Editing an antibody against a bacterial hemagglutinin

The starting design is an antibody Fv, a pair of variable domains, set against a hemagglutinin from Pseudomonadota, possibly just one domain of it. Every structure and outcome here is a computed prediction, and none comes from an experiment.

Target: MKNSVQKSSQQYQGQSVYKATDDVGEYIKKGDQFYLDGQHKDHLEVFDKRGNFRAVLNLDGSLNEAKTKAAEGRKFK

Starting design: VH: EVQLVESGGGLVQPGGSLKLSCAASGFTFSDYEMHWVRQASGKGLEWVGRIEDKANNYATAYAASMRGRLTISRDDSKNTAFLQMNSLKSDDTAMYYCVIAADGGVFQWGQGTLVTVSS VL: DIVMTQSPLSLSVTPGEPASISCRSSQSISFYEIIIYLEWYLQKPGQSPQPLIYLGSERASGVPDRFSGSGSGTDFTLKIIRVEAEDAGTYYCMQFYQFPLTFGQGTRLEIK

In silico complex, binder last:
């Protein structure tokens, strides 16, 4: 799993942004960007390489369906 | 600069009540969830509970040991969170801290306010 | 509840010598070994806890590089390369993977 991500120099809300170099679990695809939410530290936010929203994950990597639906259309950057 | 300042502690008799305040500044308070953590003298740290922000409907959670005796609330217009404690017991004597998941990757702590429950 | 167990509970170190503090969780507290939901604190006498290390290995702002955090799975370590007098106090680990948030029982570091 560590070989499937690269920590970037970019930060968001004081959290490092990770870039997937391979798929990570079910909801993070190669090229995706993700980070731990800094304001609550209770979920991960996932965007594709172009910054389009993909998913909100619980800390264990499972999909947070309610927050994912609420965040549809968000743009990172 | 992020600042959290607790107040409202003091001496109270067993069975009494206290309301603690946590005044926040230096950040957009309404976007952040707030936690309370306590520490009895010479002892470890114990999470007491939290209140989420408006976007998460101000949802609360409490430690099992404190359930039924606490209410956490907030007033975003005053940048203040509150901890209402009822039916206080001597083993509730502790320093009470407010804690926030602040920008910069860490949890930020206030200075604490001392609650002493003694007859 | 996730139990966090620290060892040693107390140590005394000569200035300039290294110190190592262990924290063990009763279950994994990470996302695929990528993000570790663990923070280290120093509480100096008479003060509130102050963050040292977040996400298992990242130094908080202003923390000297003599402090480092490492670990994976359920085993985590805080190291101080060369202890200084200002490092005296009690060190705590905390997990925020799930509620309730839980802390190690603390490690008291004394400077000889």
């Amino acid at each position: 799993m560590k070989n499937s991500v690269q920590k970037s120099s970019q930060q968001y809300q004081g959290q490092s942004v990770y870039k997937a170099t391979d798929d990570v679990g079910e909801y993070i695809k190669k090229g995706d960007q993700f980070y731990l939410d800094g304001q609550h530290k209770d979920h991960l936010e996932v965007f594709d390489k172009r910054g389009n929203f993909r998913a909100v994950l619980n800390l264990d990597g499972s999909l947070n369906e309610a927050k994912t639906k609420a965040a549809e259309g968000r743009k990172f950057k | 600069e992020v600042q959290l300042v607790e107040s409202g502690g003091g001496l109270v008799q067993p069975g009494g009540s206290l309301k603690l305040s946590c005044a926040a500044s230096g950040f957009t308070f309404s976007d952040y969830e707030m936690h309370w953590v306590r520490q009895a003298s010479g002892k470890g740290l114990e999470w007491v509970g939290r209140i989420e922000d408006k976007a998460n409907n101000y949802a609360t959670a409490y430690a099992a040991s404190m359930r039924g005796r606490l209410t956490i609330s907030r007033d975003d217009s005053k940048n203040t969170a509150f901890l209402q404690m009822n039916s206080l017991k001597s083993d509730d004597t502790a320093m009470y801290y407010c804690v926030i998941a602040a920008d910069g990757g860490v949890f930020q702590w206030g200075q604490g306010t001392l609650v002493t429950v003694s007859s | 509840d996730i139990v966090m167990t620290q060892s040693p509970l107390s140590l005394s170190v000569t200035p300039g010598e290294p110190a190592s503090i262990s924290c063990r969780s009763s279950q994994s507290i990470s996302f695929y070994e990528i993000i570790i939901y663990l923070e280290w604190y120093l509480q100096k006498p008479g003060q509130s806890p102050q963050p040292l290390i977040y996400l298992g290995s990242e130094r908080a702002s202003g923390v000297p590089d003599r402090f480092s955090g490492s670990g994976s799975g359920t085993d985590f370590t805080l190291k101080i390369i060369r202890v200084e007098a200002e490092d005296a106090g009690t060190y705590y680990c905390m997990q925020f993977y799930q509620f309730p948030l839980t802390f190690g029982q603390g490690t008291r570091l004394e400077i000889k």

Residues are numbered sequentially along each chain. The heavy chain meets the target's Q39 to D42 loop, where heavy-chain F107 and light-chain E39 and F96 converge on target K41. Light-chain F31, I34 and I35, in CDR-L1, cover a greasy target patch that includes Y18, V24, I28, F34 and L44. Each round edits the best design so far, called the parent sequence, and is compared with it.

Q: What does heavy-chain Y32S/G105I do? Y32 rests against target Q39, and the G105 backbone hydrogen-bonds to target K41.

A: Predicted affinity holds about level, and the parent sequence stays. S32 lets go of Q39, while I105 keeps the backbone bond and reaches target G14. The loss and gain may cancel, or both may matter little.

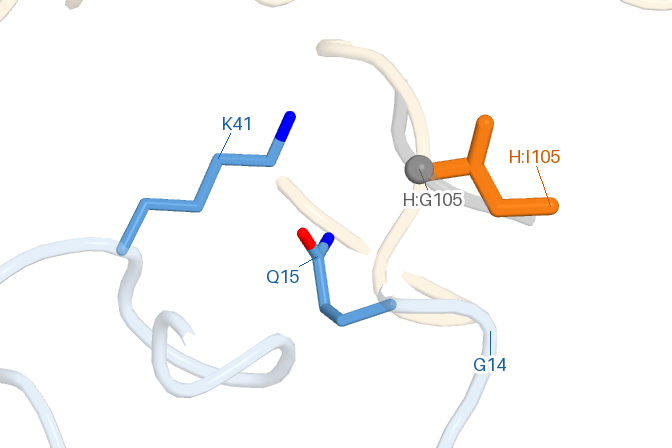
Heavy-chain G105I beside target G14, Q15 and K41, with the old side chain gray, the new one orange and the target's residues blue. Here and below, any dashes link polar atoms that lie close in one sampled model; the description keeps to bonds found in a majority of the models.

Q: What about light-chain F31Y/I34Y? F31 lies among target V24, I28, F34, L44 and G61, and I34 touches target M1, V5, Y18, V24 and F34.

A: Predicted affinity falls, so neither edit is kept. Y31 retains its neighbors and adds target D60, but Y34 holds only V5 and a backbone hydrogen bond with Y18. Larger, more polar side chains probably fit this greasy surface less well.

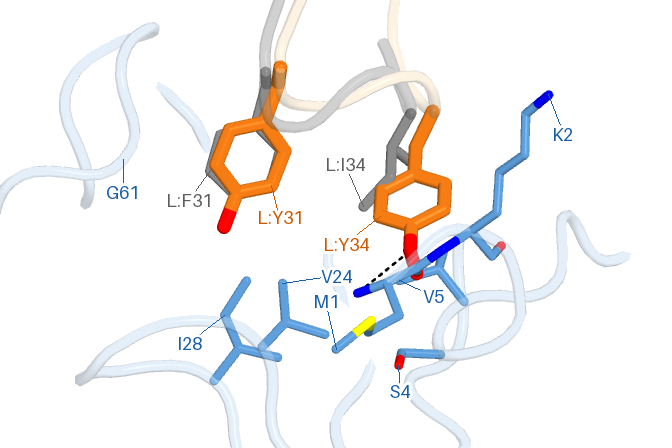
Light-chain F31Y/I34Y with target M1, V5, V24, I28 and G61.

Q: How does heavy-chain Y32R fare with light-chain Y54F/Y97R? Y32 meets target Q39, the framework residue Y54 grazes target Q11 and G14, and Y97 lies against target L59 and D60.

A: The modelled interface is essentially unchanged in quality, and the edits are dropped. R32 still meets Q39, and F54 skims G14. R97 leaves L59 and touches D60 without forming a salt bridge, so the added charge seems to buy little.

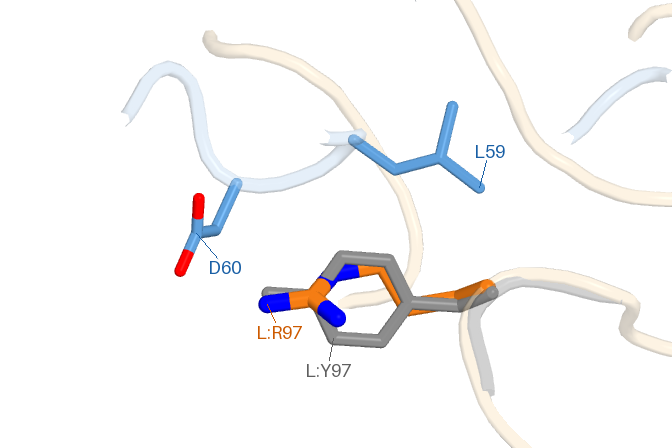
Light-chain Y97R with target L59 and D60.

Q: What follows from light-chain I35L/F96D? I35 contacts target Y18 and F34, and F96 contacts target L36 and K41.

A: The modelled interface deteriorates sharply, and the parent sequence stands. The variant cannot be placed reliably on the target. Aspartate might seem a partner for K41, but it plausibly removes needed cover from L36 and the lysine's hydrocarbon stem. Leucine's different branching may contribute too.

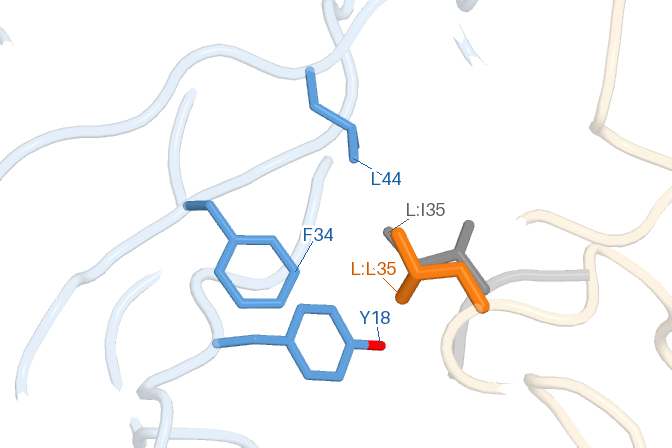
Light-chain I35L with target Y18, F34 and L44.

Q: What happens with heavy-chain F107D and light-chain F31W/E33Y? F107 leans on target K41, F31 occupies the greasy patch, and E33 brushes target K2.

A: Predicted affinity decreases steeply, and all three are discarded. No dependable binding arrangement emerges. Tryptophan may be too large for the patch, or K41 may miss its aromatic neighbor, but the edits cannot be separated.

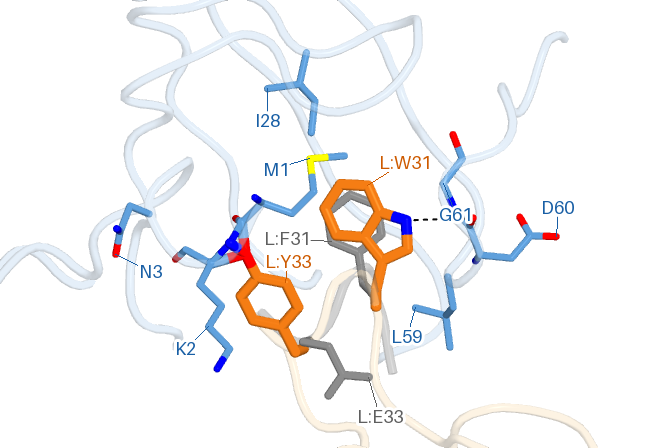
Light-chain F31W/E33Y with target M1, K2, I28, L59 and G61.

Q: Where does heavy-chain G105S with light-chain Y37F lead? G105 bonds to target K41 through its backbone, while Y37 touches target L59 and hydrogen-bonds to its backbone.

A: Predicted affinity rises, and both edits enter the parent sequence. S105 keeps the K41 bond and adds one to the backbone of target G14, while heavy-chain G104 bonds to target Q15. F37 gives up its hydrogen bond but touches target L36 as well as L59. A better anchored CDR-H3, a nonpolar ring between leucines, or both could be responsible.

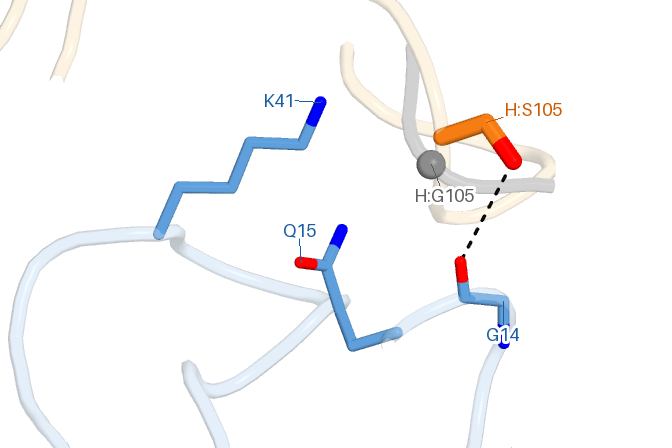
Heavy-chain G105S with target G14, Q15 and K41.

Q: What is the effect of light-chain S30R/F37H? S30 only skims target L59, and F37 sits against target L36 and L59.

A: There is a large fall in predicted affinity, so the pair is set aside. With no trustworthy model of the complex, the cause is uncertain. A polar histidine and a charged arginine are probably poor company for these leucines.

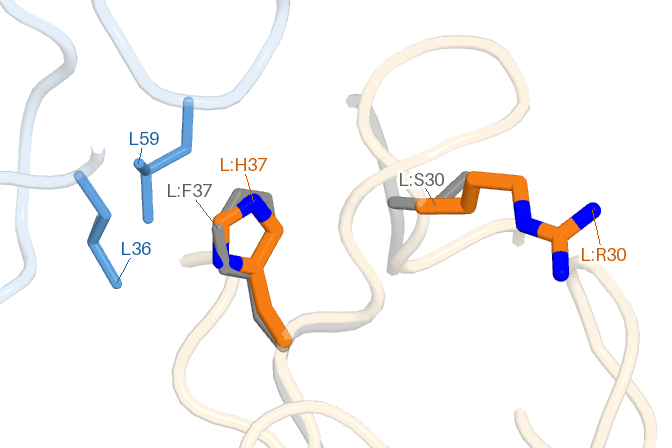
Light-chain S30R/F37H with target L36 and L59.

Q: How about light-chain Y32F/E58L? Y32 touches target M1 and V24, and E58 forms a salt bridge with target K7.

A: The modelled interface deteriorates greatly, and neither edit survives. F32 leaves M1 and lies against target V24, G25 and G61, while L58 hardly reaches K7. The lost salt bridge is a likely cost, though the shifted ring may share the blame.

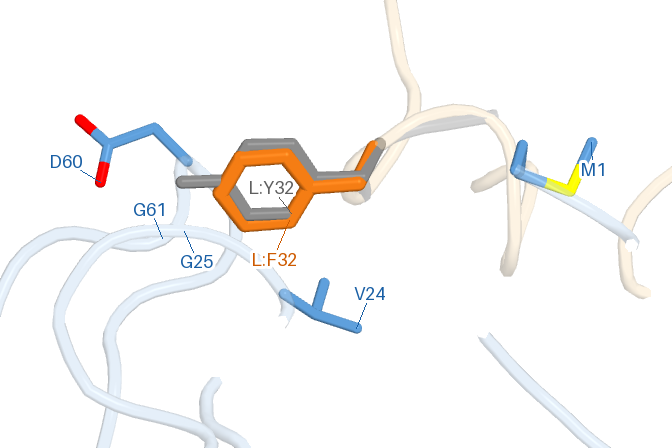
Light-chain Y32F with target M1, V24, G25 and G61.

Q: What comes of heavy-chain Y32W with light-chain F37L? Y32 rests on target Q39, and F37 on target L36 and L59.

A: Predicted affinity decreases, leaving the parent sequence in place. Both new side chains keep the same partners, but heavy-chain S105 loses its bond to target G14. Leucine may fill the space less fully than a ring, although the contacts do not settle this.

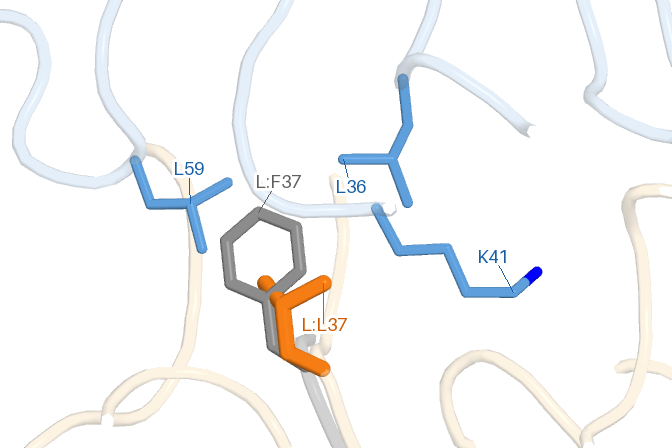
Light-chain F37L with target L36, K41 and L59.

Q: What do heavy-chain D31K/A101P and light-chain I36T bring? D31 grazes target Q39 and H40, A101 touches target K41, and I36 has no lasting contact with the target.

A: The modelled interface improves, and all three are carried forward. Contacts at the edited positions stay the same, so they do not explain the gain. Nearby, the backbone of heavy-chain V106 now bonds to K41, and light-chain F31 regains contact with target V24. Proline may steady CDR-H3, but its effect is not isolated.

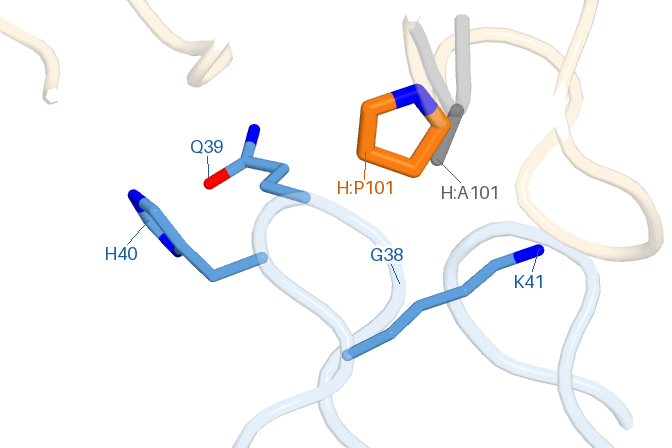
Heavy-chain A101P with target G38, Q39, H40 and K41.

Q: How do heavy-chain E33S and light-chain E33D play out? The heavy-chain glutamate touches target H40 and sits near the like-charged target D42, while the light-chain one brushes target K2.

A: Predicted affinity increases, making this the new parent sequence. Heavy-chain S33 keeps H40 and forms a backbone-to-backbone hydrogen bond with target Q39, and heavy-chain P101 spreads onto Q39 and H40. Light-chain D33 settles against target M1 and K2, bonding to the K2 backbone. Less repulsion and a closer fit at the target's N-terminus probably contribute.

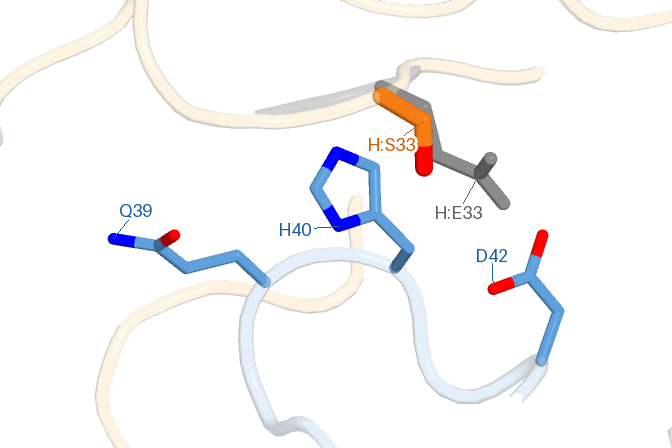
Heavy-chain E33S with target Q39, H40 and D42.

Q: What does heavy-chain Y32E with light-chain I35M do? Y32 contacts target Q39, and I35 now contacts only target Y18.

A: Predicted affinity hardly moves, and the edits are not adopted. E32 still touches Q39, and the flexible M35 extends to target F34 and L44. However, heavy-chain S105 and V106 lose their backbone bonds to target K41, which may offset the extra packing.

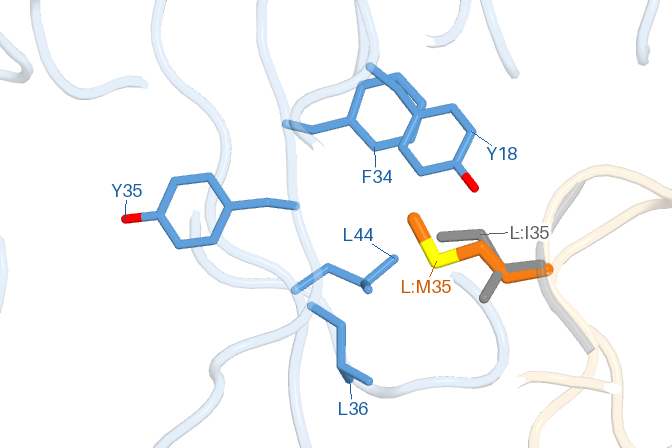
Light-chain I35M with target Y18, F34 and L44.

Q: What about heavy-chain P101S with light-chain F96M? P101 lies along target Q39, H40 and K41, and F96 meets target L36 and K41.

A: The modelled interface deteriorates, so the parent sequence is retained. S101 hydrogen-bonds to K41 but leaves Q39 and H40, M96 loses L36, and heavy-chain S105 loses its bond to target G14. The new hydrogen bond apparently cannot repay these losses.

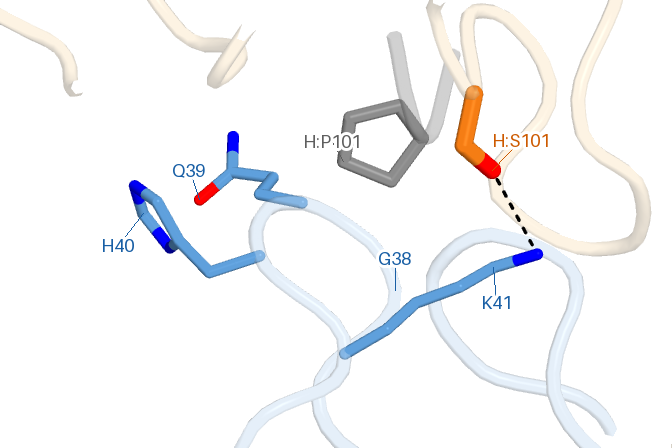
Heavy-chain P101S with target Q39, H40 and K41.

Q: How does heavy-chain Y32I fare with light-chain F31Y/F37V? Y32 meets target Q39, F31 spans the greasy patch, now including target L57, and F37 touches target L36 and L59.

A: Predicted affinity falls a long way, and nothing is kept. I32 holds Q39, but Y31 loses target V24 and L57, and V37 loses L36. Heavy-chain bonds to the backbones of target Q39 and G14 also vanish. Poorer hydrophobic packing by CDR-L1 is a plausible cause.

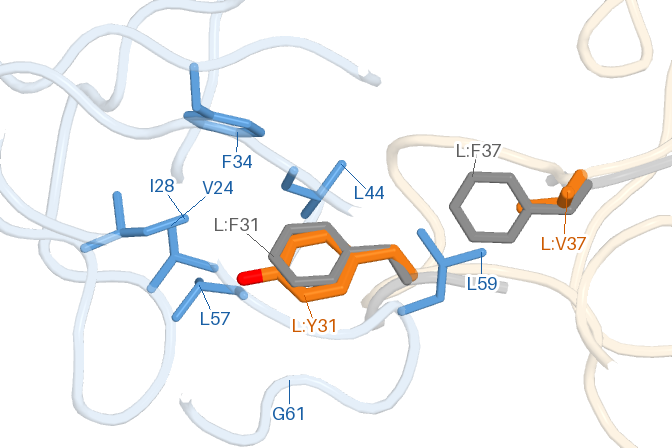
Light-chain F31Y/F37V with target V24, I28, F34, L44, L57 and L59.

Q: What results from heavy-chain Y32F and light-chain E58R/Y97R? Y32 touches target Q39, E58 pairs with target K7, and Y97 covers target L59 and D60.

A: Predicted affinity decreases, and the parent sequence remains. F32 keeps Q39, and R97 again leaves L59. R58 hydrogen-bonds to target S16 and Y18 but puts a positive charge beside K7. As with leucine at this position, losing the salt bridge probably hurts.

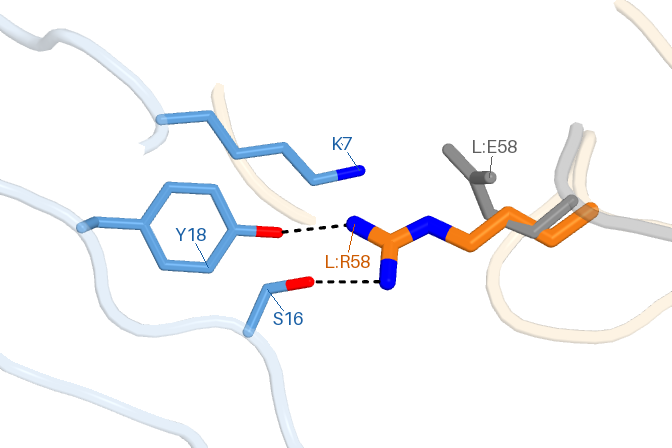
Light-chain E58R with target K7, S16 and Y18.

Q: What happens with heavy-chain K31L/P101H and light-chain F37D? K31 skims target Q39 and H40, P101 lines target Q39 to K41, and F37 rests on target L36 and L59.

A: The modelled interface deteriorates severely, and the edits are left behind. The prediction finds no convincing placement. Aspartate against leucines is probably costly, and histidine may crowd the space that proline fits.

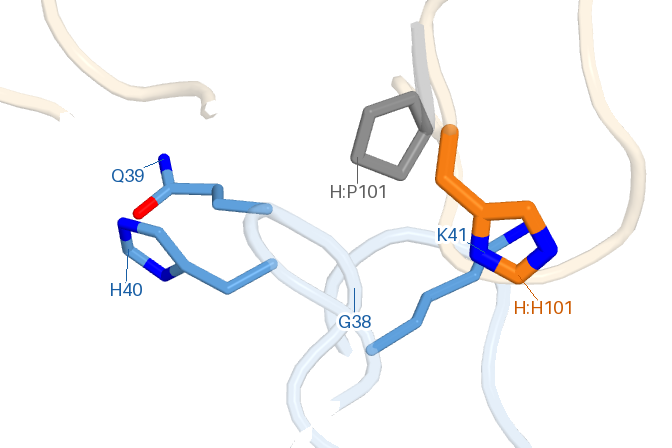
Heavy-chain P101H, laid onto the parent sequence's pose, with target Q39, H40 and K41.

The best design overall carries heavy-chain D31K/E33S/A101P/G105S and light-chain E33D/I36T/Y37F. Its predicted affinity is far above that of the start, and its interface is modelled with confidence.

Final design: VH: EVQLVESGGGLVQPGGSLKLSCAASGFTFSKYSMHWVRQASGKGLEWVGRIEDKANNYATAYAASMRGRLTISRDDSKNTAFLQMNSLKSDDTAMYYCVIPADGSVFQWGQGTLVTVSS VL: DIVMTQSPLSLSVTPGEPASISCRSSQSISFYDIITFLEWYLQKPGQSPQPLIYLGSERASGVPDRFSGSGSGTDFTLKIIRVEAEDAGTYYCMQFYQFPLTFGQGTRLEIK

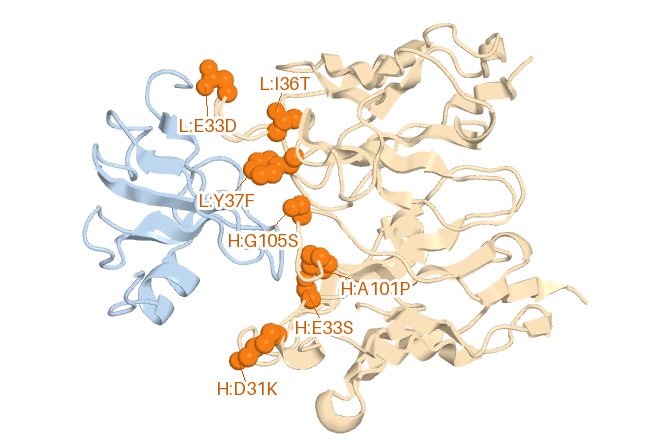
The whole final complex, with the target pale blue, the binder pale orange and side chains that differ from the start as orange spheres.

What this target wants must be inferred from grouped edits. On its greasy surface, the predictions favor phenylalanine at light-chain 31, 37 and 96, with aliphatic side chains at 34 and 35. At the edges, they favor light-chain E58 opposite target K7 and a short acid at light-chain 33 beside target M1 and K2.

Along the target's Q39 to K41 loop, they favor serine at heavy-chain 33, proline at 101 and a retained F107, with serine at 105 reaching the backbone of target G14. Heavy-chain 32 appears more tolerant, since serine, arginine and glutamate each occur in variants that hold level.

The predictions disfavor adding a hydroxyl or bulk at light-chain 31, shrinking or polarizing light-chain F37, and removing the acid that faces target K7. They also argue against trading the aromatic rings around target K41 for aspartates, however attractive the opposite charges look.